Researcher: The target is a GNAT family N-acetyltransferase from Streptomycetaceae: MTGENRPNPRFEEDLRFERSDGPPDYGCRTDGPVRYFAVADEAGTVLGYVWGNDEDGAAAWEPRPSAGTRAFNGGSLWEMKLREFKARGTAPTVALAEMISDSSDIESSHVVPGSQAEAPTLAALKELARAPDTV

The starting binder is a nanobody, numbered sequentially along its chain: EVQLAESGGGLVEPGGSLRLSCAASGRTDSIFGMGWGRQAPGKQRELVATIFDESFIVYVDSVKGRFTISRDNAKNTVYLQMNSLKPEDTAVYYCNALELIGGGKVKKSWGQGTQVTVSS

In silico complex, binder last:
């Protein structure tokens, strides 16, 4: 999900519309495989992953929960970058390739070169993101 | 230093095919991706296709289903098979290589380019 969080639906669904202002987001769900790359901070700690699937027009940030608040705060900046690509009509995996080849760097976080890979499902990527460090 | 040698460009009629080749030489150990960009007159260079490995291949929408990128890892060579060519594919096609360099940075190297002209 990109940050277009829904309020508690019990009362707020009846009181207002969901917002759609600003650049459109890619979709945040897919049943297909996802391509991804890792993002790390200046200390080399992986904060999360940017992933994409072209068939469903989906791309989003997947935080690594063990990196704490920085994983979640940093992700909104990477999702802003994804919105820029979406606004230009760029396919999700083209956006990923461009961020990799440009060595993108957002607020002291950066693409980890060589980390690009494919997961068979988004759920598999989420399990990767939850895994503790292997060193 | 990485050096890139392109070949296979030419003049072709609409609907025709061409196959581009690009061989990398020099310091190739750090190359983790290769691809093709193109630049039409008066336009900025755009991504056409990139291959990182057999499971991570990317195409710009305008060429999907018509172009196929492949890589011979043993030769550090990338190919672009271009089918169903259209006049809008007319451009100089540039090979590129993505190198890991110190400090976690990527260096993008470009070849000299090969002209592809699609005209009746």
């Amino acid at each position: 999900m990109t940050g277009e969080n829904r309020p508690n639906p019990r009362f707020e669904e009846d009181l207002r519309f969901e917002r759609s202002d600003g650049p459109p987001d890619y979709g945040c769900r897919t049943d297909g495989p996802v391509r991804y790359f890792a993002v790390a901070d200046e200390a080399g700690t992986v904060l999360g992953y940017v992933w994409g699937n072209d068939e469903d027009g989906a791309a989003a940030w997947e935080p690594r929960p063990s990196a704490g608040t920085r994983a979640f705060n940093g992700g909104s900046l990477w999702e802003m970058k994804l919105r820029e690509f979406k606004a230009r009509g760029t396919a999700p995996t083209v956006a990923l390739a461009e961020m990799i080849s440009d060595s993108s760097d957002i607020e002291s976080s950066h693409v980890v070169p060589g980390s690009q890979a494919e997961a068979p499902t988004l759920a598999a990527l989420k399990e990767l993101a939850r895994a503790p460090d292997t060193v | 230093e990485v050096q890139l040698a392109e070949s296979g460009g030419g003049l072709v009629e609409p609907g025709g095919s061409l196959r581009l080749s690009c061989a990398a030489s020099g310091r190739t150990d750090s190359i983790f991706g290769m691809g093709w960009g193109r630049q039409a007159p008066g336009k900025q260079r755009e991504l056409v296709a990139t291959i990182f490995d057999e499971s991570f291949i990317v195409y710009v929408d305008s060429v999907k289903g018509r172009f196929t990128i492949s890589r011979d890892n043993a030769k550090n060579t990338v190919y672009l098979q271009m089918n169903s060519l259209k006049p809008e594919d007319t451009a100089v096609y540039y090979c590129n290589a993505l190198e890991l360099i110190g400090g976690g940075k990527v260096k993008k190297s470009w070849g000299q380019g090969t002209q592809v002209t699609v005209s009746s």

How does it sit?

Modeller: All structures and binding outcomes here are computed predictions, not measurements. In CDR2, Phe52 packs against target Ala97, Ile100 and Gln116, Phe56 against Arg35, Leu96, Gln116 and Ala117, and Val58 against Thr93, Val94 and Ala97. CDR1's Phe32 and CDR3's Leu100 and Val106 gather around target Pro113. Framework Leu47 touches target Val94, and Lys64 forms a salt bridge with target Asp54.

Researcher: Is Y59P with L100W likely to harm binding?

Modeller: Yes, severely. Tyr59 grazes target Val94 and Leu100 rests on Pro113, but the variant has no reliable pose. Proline may distort the strand, or tryptophan may crowd the contact.

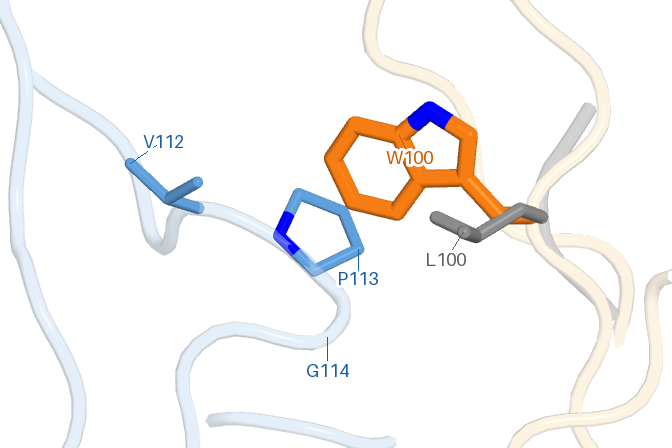
L100W overlaid on the earlier pose near target Pro113, with the old side chain gray, the new orange and target residues blue. Throughout, dashed lines are the polar contacts of just the one model drawn; only those that persist from model to model count as bonds in the text.

Researcher: Is the binder worse after F32Y and I57Y?

Modeller: Yes, predicted binding is far worse, with no settled placement. Phe32 lies against target Ile100, Pro113 and Gln116, where a hydroxyl may fit poorly. Ile57 hydrogen-bonds to target Arg35 through its backbone, which a larger side chain could shift.

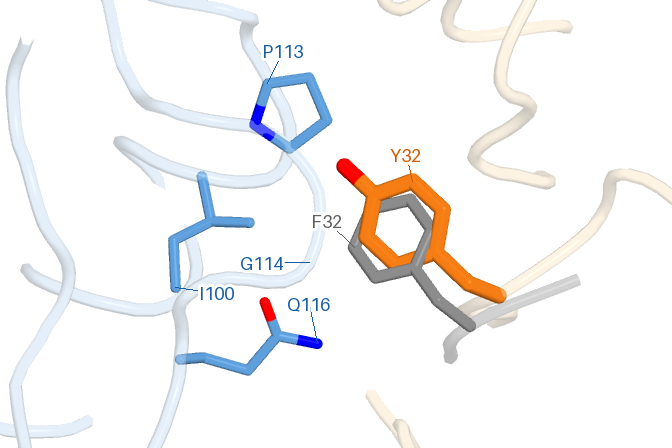
F32Y beside target Ile100, Pro113 and Gln116.

Researcher: Where does I57W with Y59F stand?

Modeller: Far behind the start in the predictions, and its position is uncertain. Bulk at 57 may again disturb the bond to target Arg35, though Tyr59 also loses its hydroxyl.

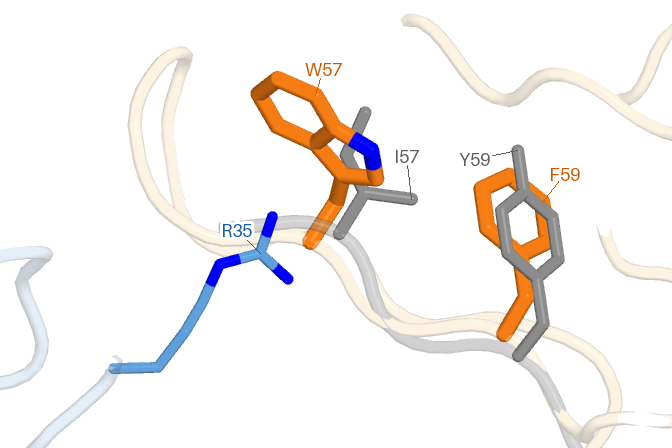
I57W and Y59F with target Arg35.

Researcher: Are F52N and S55P likely to hurt?

Modeller: Yes, they are predicted to weaken binding, and no clear pose emerges. Asparagine offers little to the largely nonpolar patch under Phe52. Ser55 only brushes target Arg35 and Glu118, but proline could bend the loop.

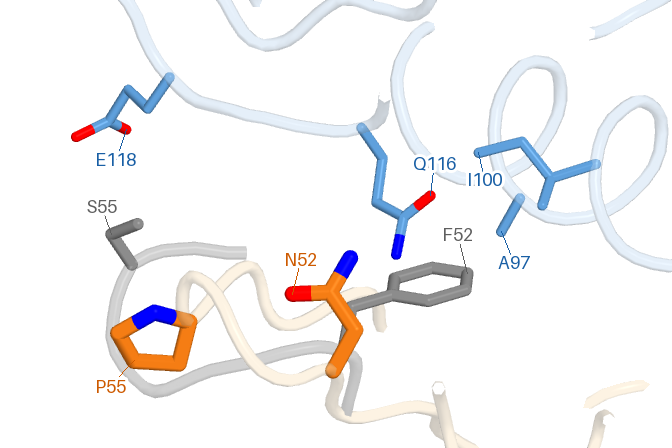
F52N and S55P overlaid on the earlier pose near target Ala97, Ile100 and Glu118.

Researcher: Do F52E and V106L make a worse binder?

Modeller: Yes, far worse in the model, without a dependable fit. Charge against target Ala97 and Ile100 is plausibly costly, though Val106's packing on Ser103 and Pro113 is also at stake.

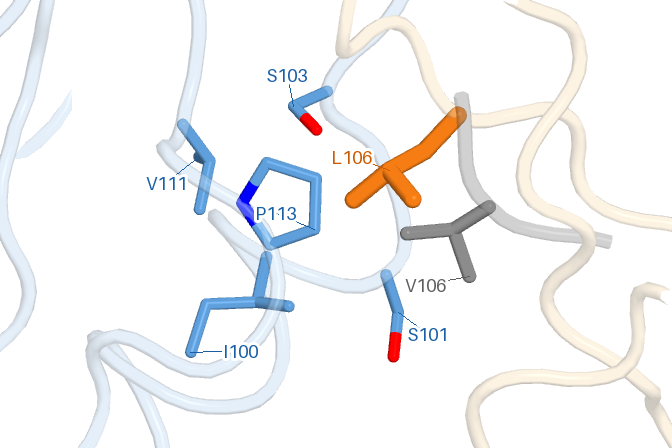
V106L near target Ser103 and Pro113.

Researcher: Where do S55A and V58I leave the design?

Modeller: Far behind, by prediction, with the pose unresolved. Val58 may fit too snugly against the target helix at Thr93, Val94 and Ala97 to grow, or Ser55's hydroxyl may help shape CDR2.

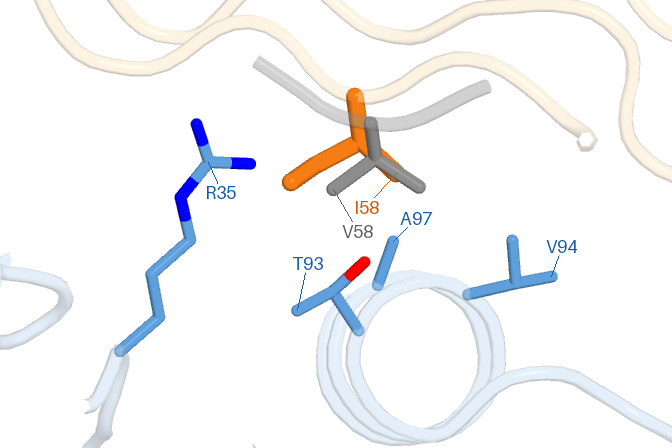
V58I against target Thr93, Val94 and Ala97.

Researcher: Is S55Y with F56N likely to be harmful?

Modeller: Yes, very, and the model cannot place it with confidence. Asparagine probably cannot cover the surface from target Arg35 to Ala117 as Phe56 does; tyrosine adds bulk next door.

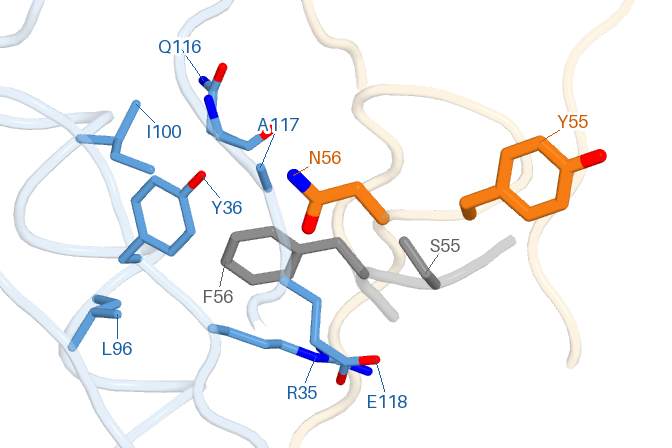
F56N and S55Y near target Arg35, Gln116 and Ala117.

Researcher: Is binding worse with F52I and F56L?

Modeller: Yes, it is expected to be far worse, with no trustworthy pose. Both replacements are hydrophobic, so ring shape or size seems to matter at one or both positions.

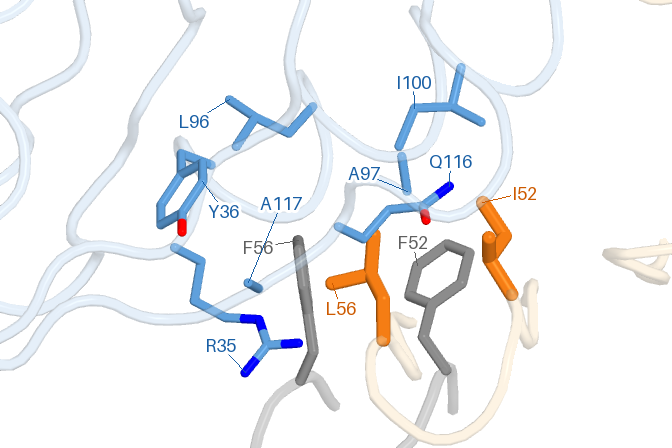
F56L and F52I near target Arg35, Ile100 and Gln116.

Researcher: Where does G104F stand?

Modeller: Ahead in predicted binding, so it becomes the best design so far. Gly104 in CDR3 merely skims target Ser103 and Pro113, whereas phenylalanine packs against Ala40, Gly44, His110, Val112 and Pro113. Burying this extra surface apparently outweighs Phe56 losing target Leu96.

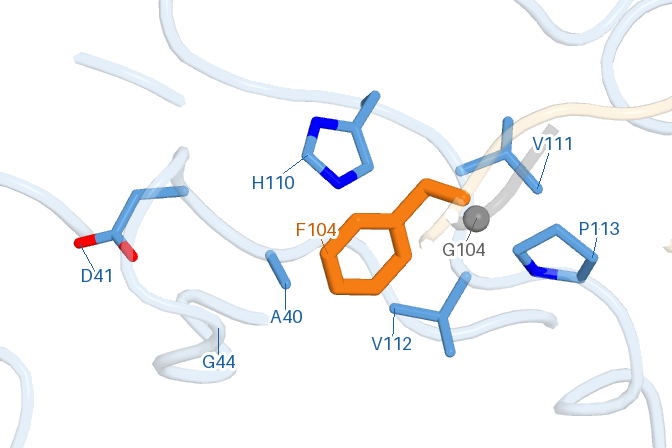
G104F among target Ala40, Gly44, His110 and Val112.

Researcher: Are F52S and V106W likely to harm that design?

Modeller: Yes, greatly, and no convincing pose remains. Serine would leave target Ala97 and Ile100 largely uncovered, while tryptophan may be too large for Val106's place beside target Ser103.

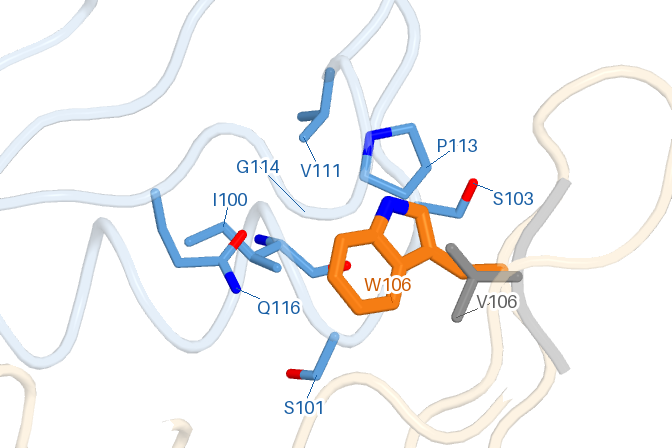
V106W overlaid on the earlier pose near target Ser103 and Pro113.

Researcher: Does V106R alone make it worse?

Modeller: No, predicted binding is about the same, and the edit is not kept. Where valine touches target Ser103, arginine hydrogen-bonds to the Ile100 and Asp102 backbone, pairs with Asp105, and packs on Val111 and Pro113. Phe32 loses target Ile100, perhaps offsetting the gain.

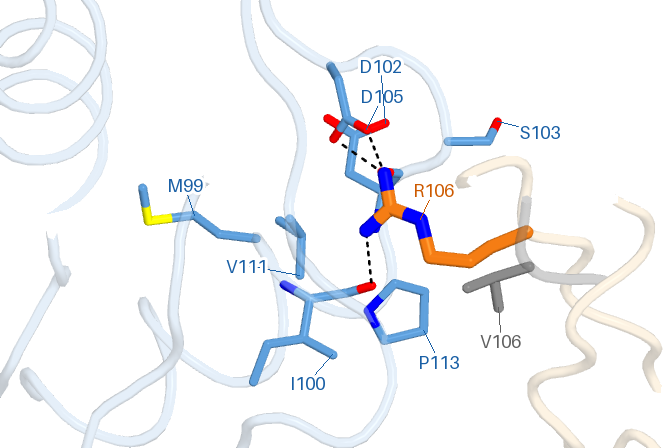
V106R with target Ile100, Asp102 and Asp105.

Researcher: How does F104A with V106I compare?

Modeller: It falls behind the best design so far in the model. Of the ring's target contacts, alanine retains only His110, while position 106 trades Ser103 for Val111. Lost packing at 104 is the likelier cause.

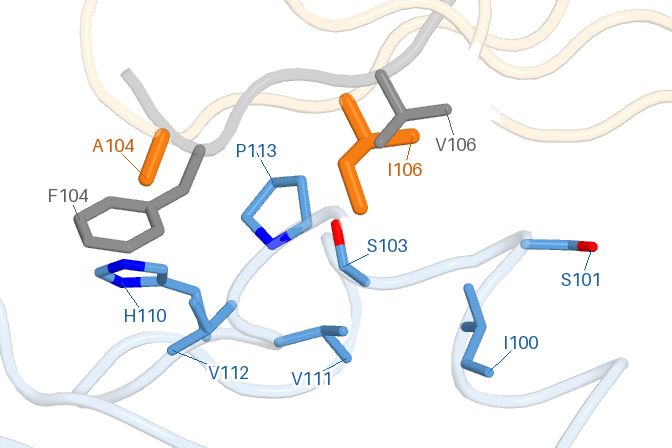
F104A and V106I near target His110 and Val111.

Researcher: Is F52W likely to be harmful?

Modeller: Yes, strongly, leaving the pose undetermined. As a lone edit, it suggests that the space beside target Ala97, Ile100 and Gln116 suits phenylalanine but not a larger ring.

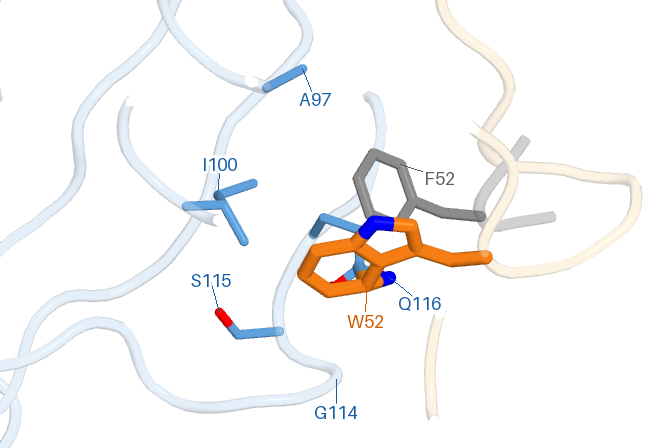
F52W beside target Ala97, Ile100 and Gln116.

Researcher: Is the binder worse with G103R and V106R?

Modeller: No, it is predicted to bind better, and both edits carry forward. Gly103 has no steady contact, but Arg103 hydrogen-bonds to the target's Ala43 backbone. Arg106 bonds to the backbone of target Met99, Ile100 and Asp102 at the helix end, where carbonyls welcome a positive donor, and also engages Ser103 and Asp105. Since V106R alone is neutral, Arg103 seems to help, independently or with its partner.

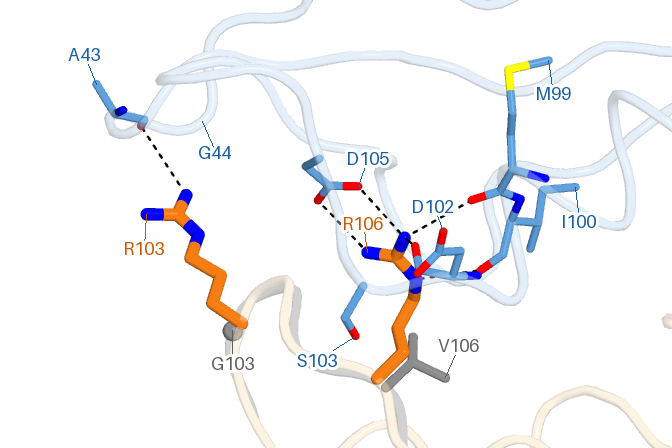
V106R and G103R with target Ala43, Met99, Ile100 and Asp102.

Researcher: Where do F56Q and F104N stand?

Modeller: Far behind computationally, with no firm placement. Phe56 covers target Arg35, Gln116 and Ala117, and Phe104 now covers Ala40, Glu42, His110 and Val112. Polar amides probably replace that packing poorly.

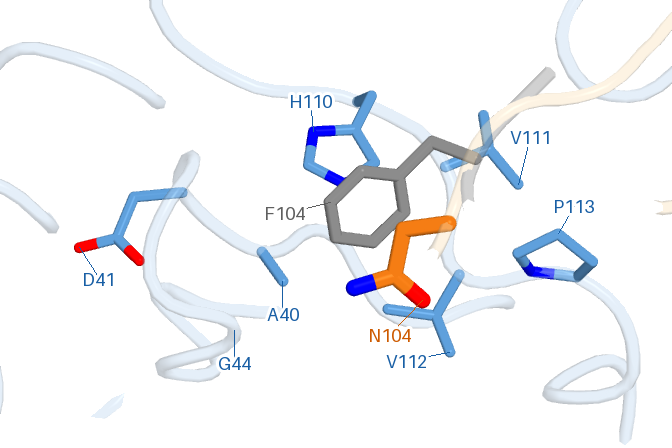
F104N near target Ala40, His110 and Val112.

Researcher: Is E99Q likely to hurt?

Modeller: No, it is likely neutral and is not retained. Neither side chain at this CDR3 position steadily touches the target. Arg106 loses its backbone bond to target Ser103, at no evident cost.

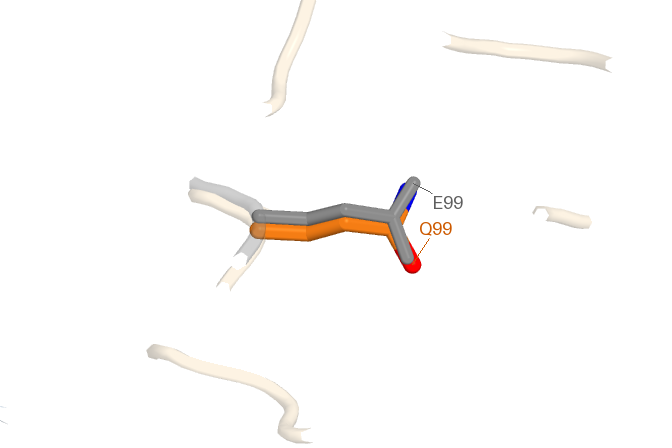
E99Q, with no target residue close enough to draw.

Researcher: Is binding worse after S55Y and R106N?

Modeller: Yes, far worse by prediction. Tyr55 finds no steady contact. Asn106 hydrogen-bonds to target Ile100 and Ser103, but lacks arginine's bonds to Met99 and Asp102, its salt bridge and its packing. That loss may matter, although S55Y appears in another poorly faring variant too.

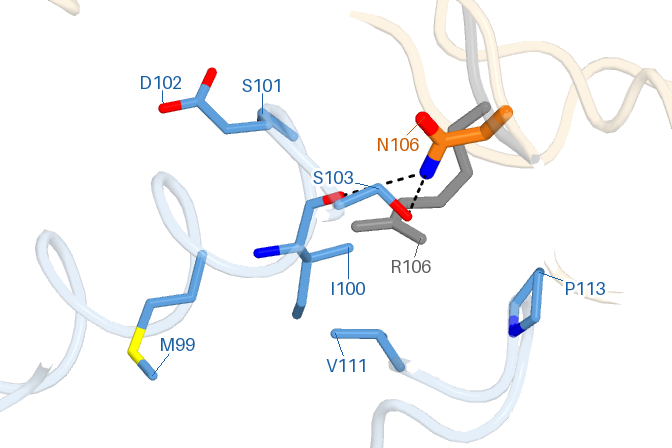
R106N near target Ile100 and Ser103.

Researcher: Where does F32L with G33S stand?

Modeller: Ahead in the predictions, and both edits are kept. Leu32 holds target Pro113 but gives up Ile100 and Gln116, position 33 still has no steady contact, and Phe104 regains Pro113. These contacts do not clearly explain the gain.

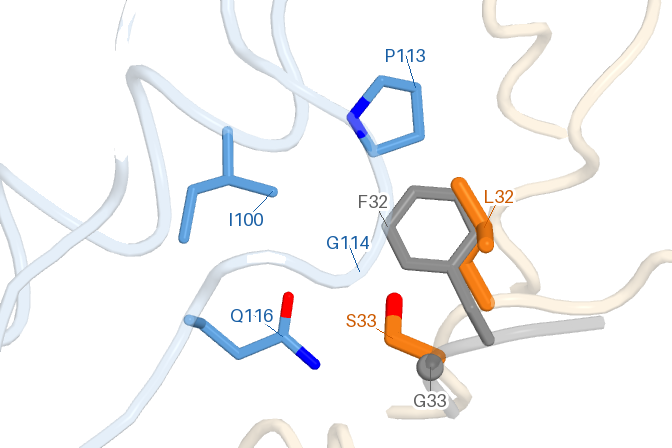
F32L and G33S near target Ile100, Pro113 and Gln116.

Researcher: Which design is best overall?

Modeller: The one carrying F32L, G33S, G103R, G104F and V106R, which has a confidently modelled interface and is predicted to bind far better than the start: EVQLAESGGGLVEPGGSLRLSCAASGRTDSILSMGWGRQAPGKQRELVATIFDESFIVYVDSVKGRFTISRDNAKNTVYLQMNSLKPEDTAVYYCNALELIGRFKRKKSWGQGTQVTVSS

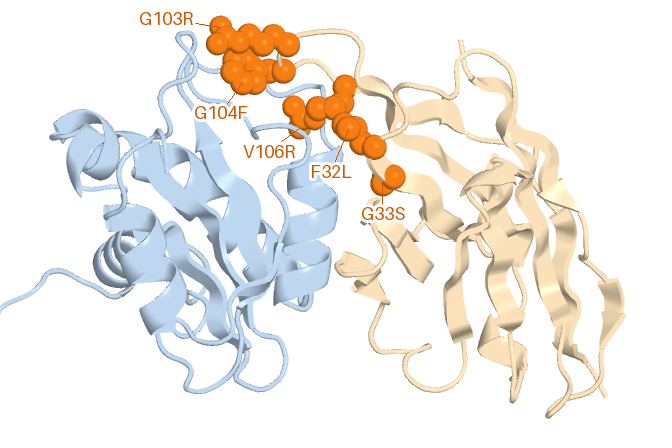
The final complex, target pale blue and binder pale orange, with changed side chains as orange spheres.

Researcher: What does this target want from a binder?

Modeller: The predictions favor leaving CDR2 intact: phenylalanines at 52 and 56 over target Ala97, Ile100, Gln116 and Arg35, compact Val58 on the helix, and Ile57's backbone bond to Arg35. The framework's Leu47 and Lys64 contacts persist alongside them.

In CDR3, they favor a ring at 104 against target Ala40 and His110, and arginines together at 103 and 106, donating hydrogen bonds to the target backbone around Ala43 and Met99 to Asp102. Leucines at binder positions 32 and 100 suit target Pro113, with Ser33 accompanying the former.

They disfavor tryptophan at 52 and, less certainly because those edits come in pairs, smaller or polar replacements for the rings at 52, 56 and 104, extra bulk at 55, 57 and 58, and prolines in CDR2.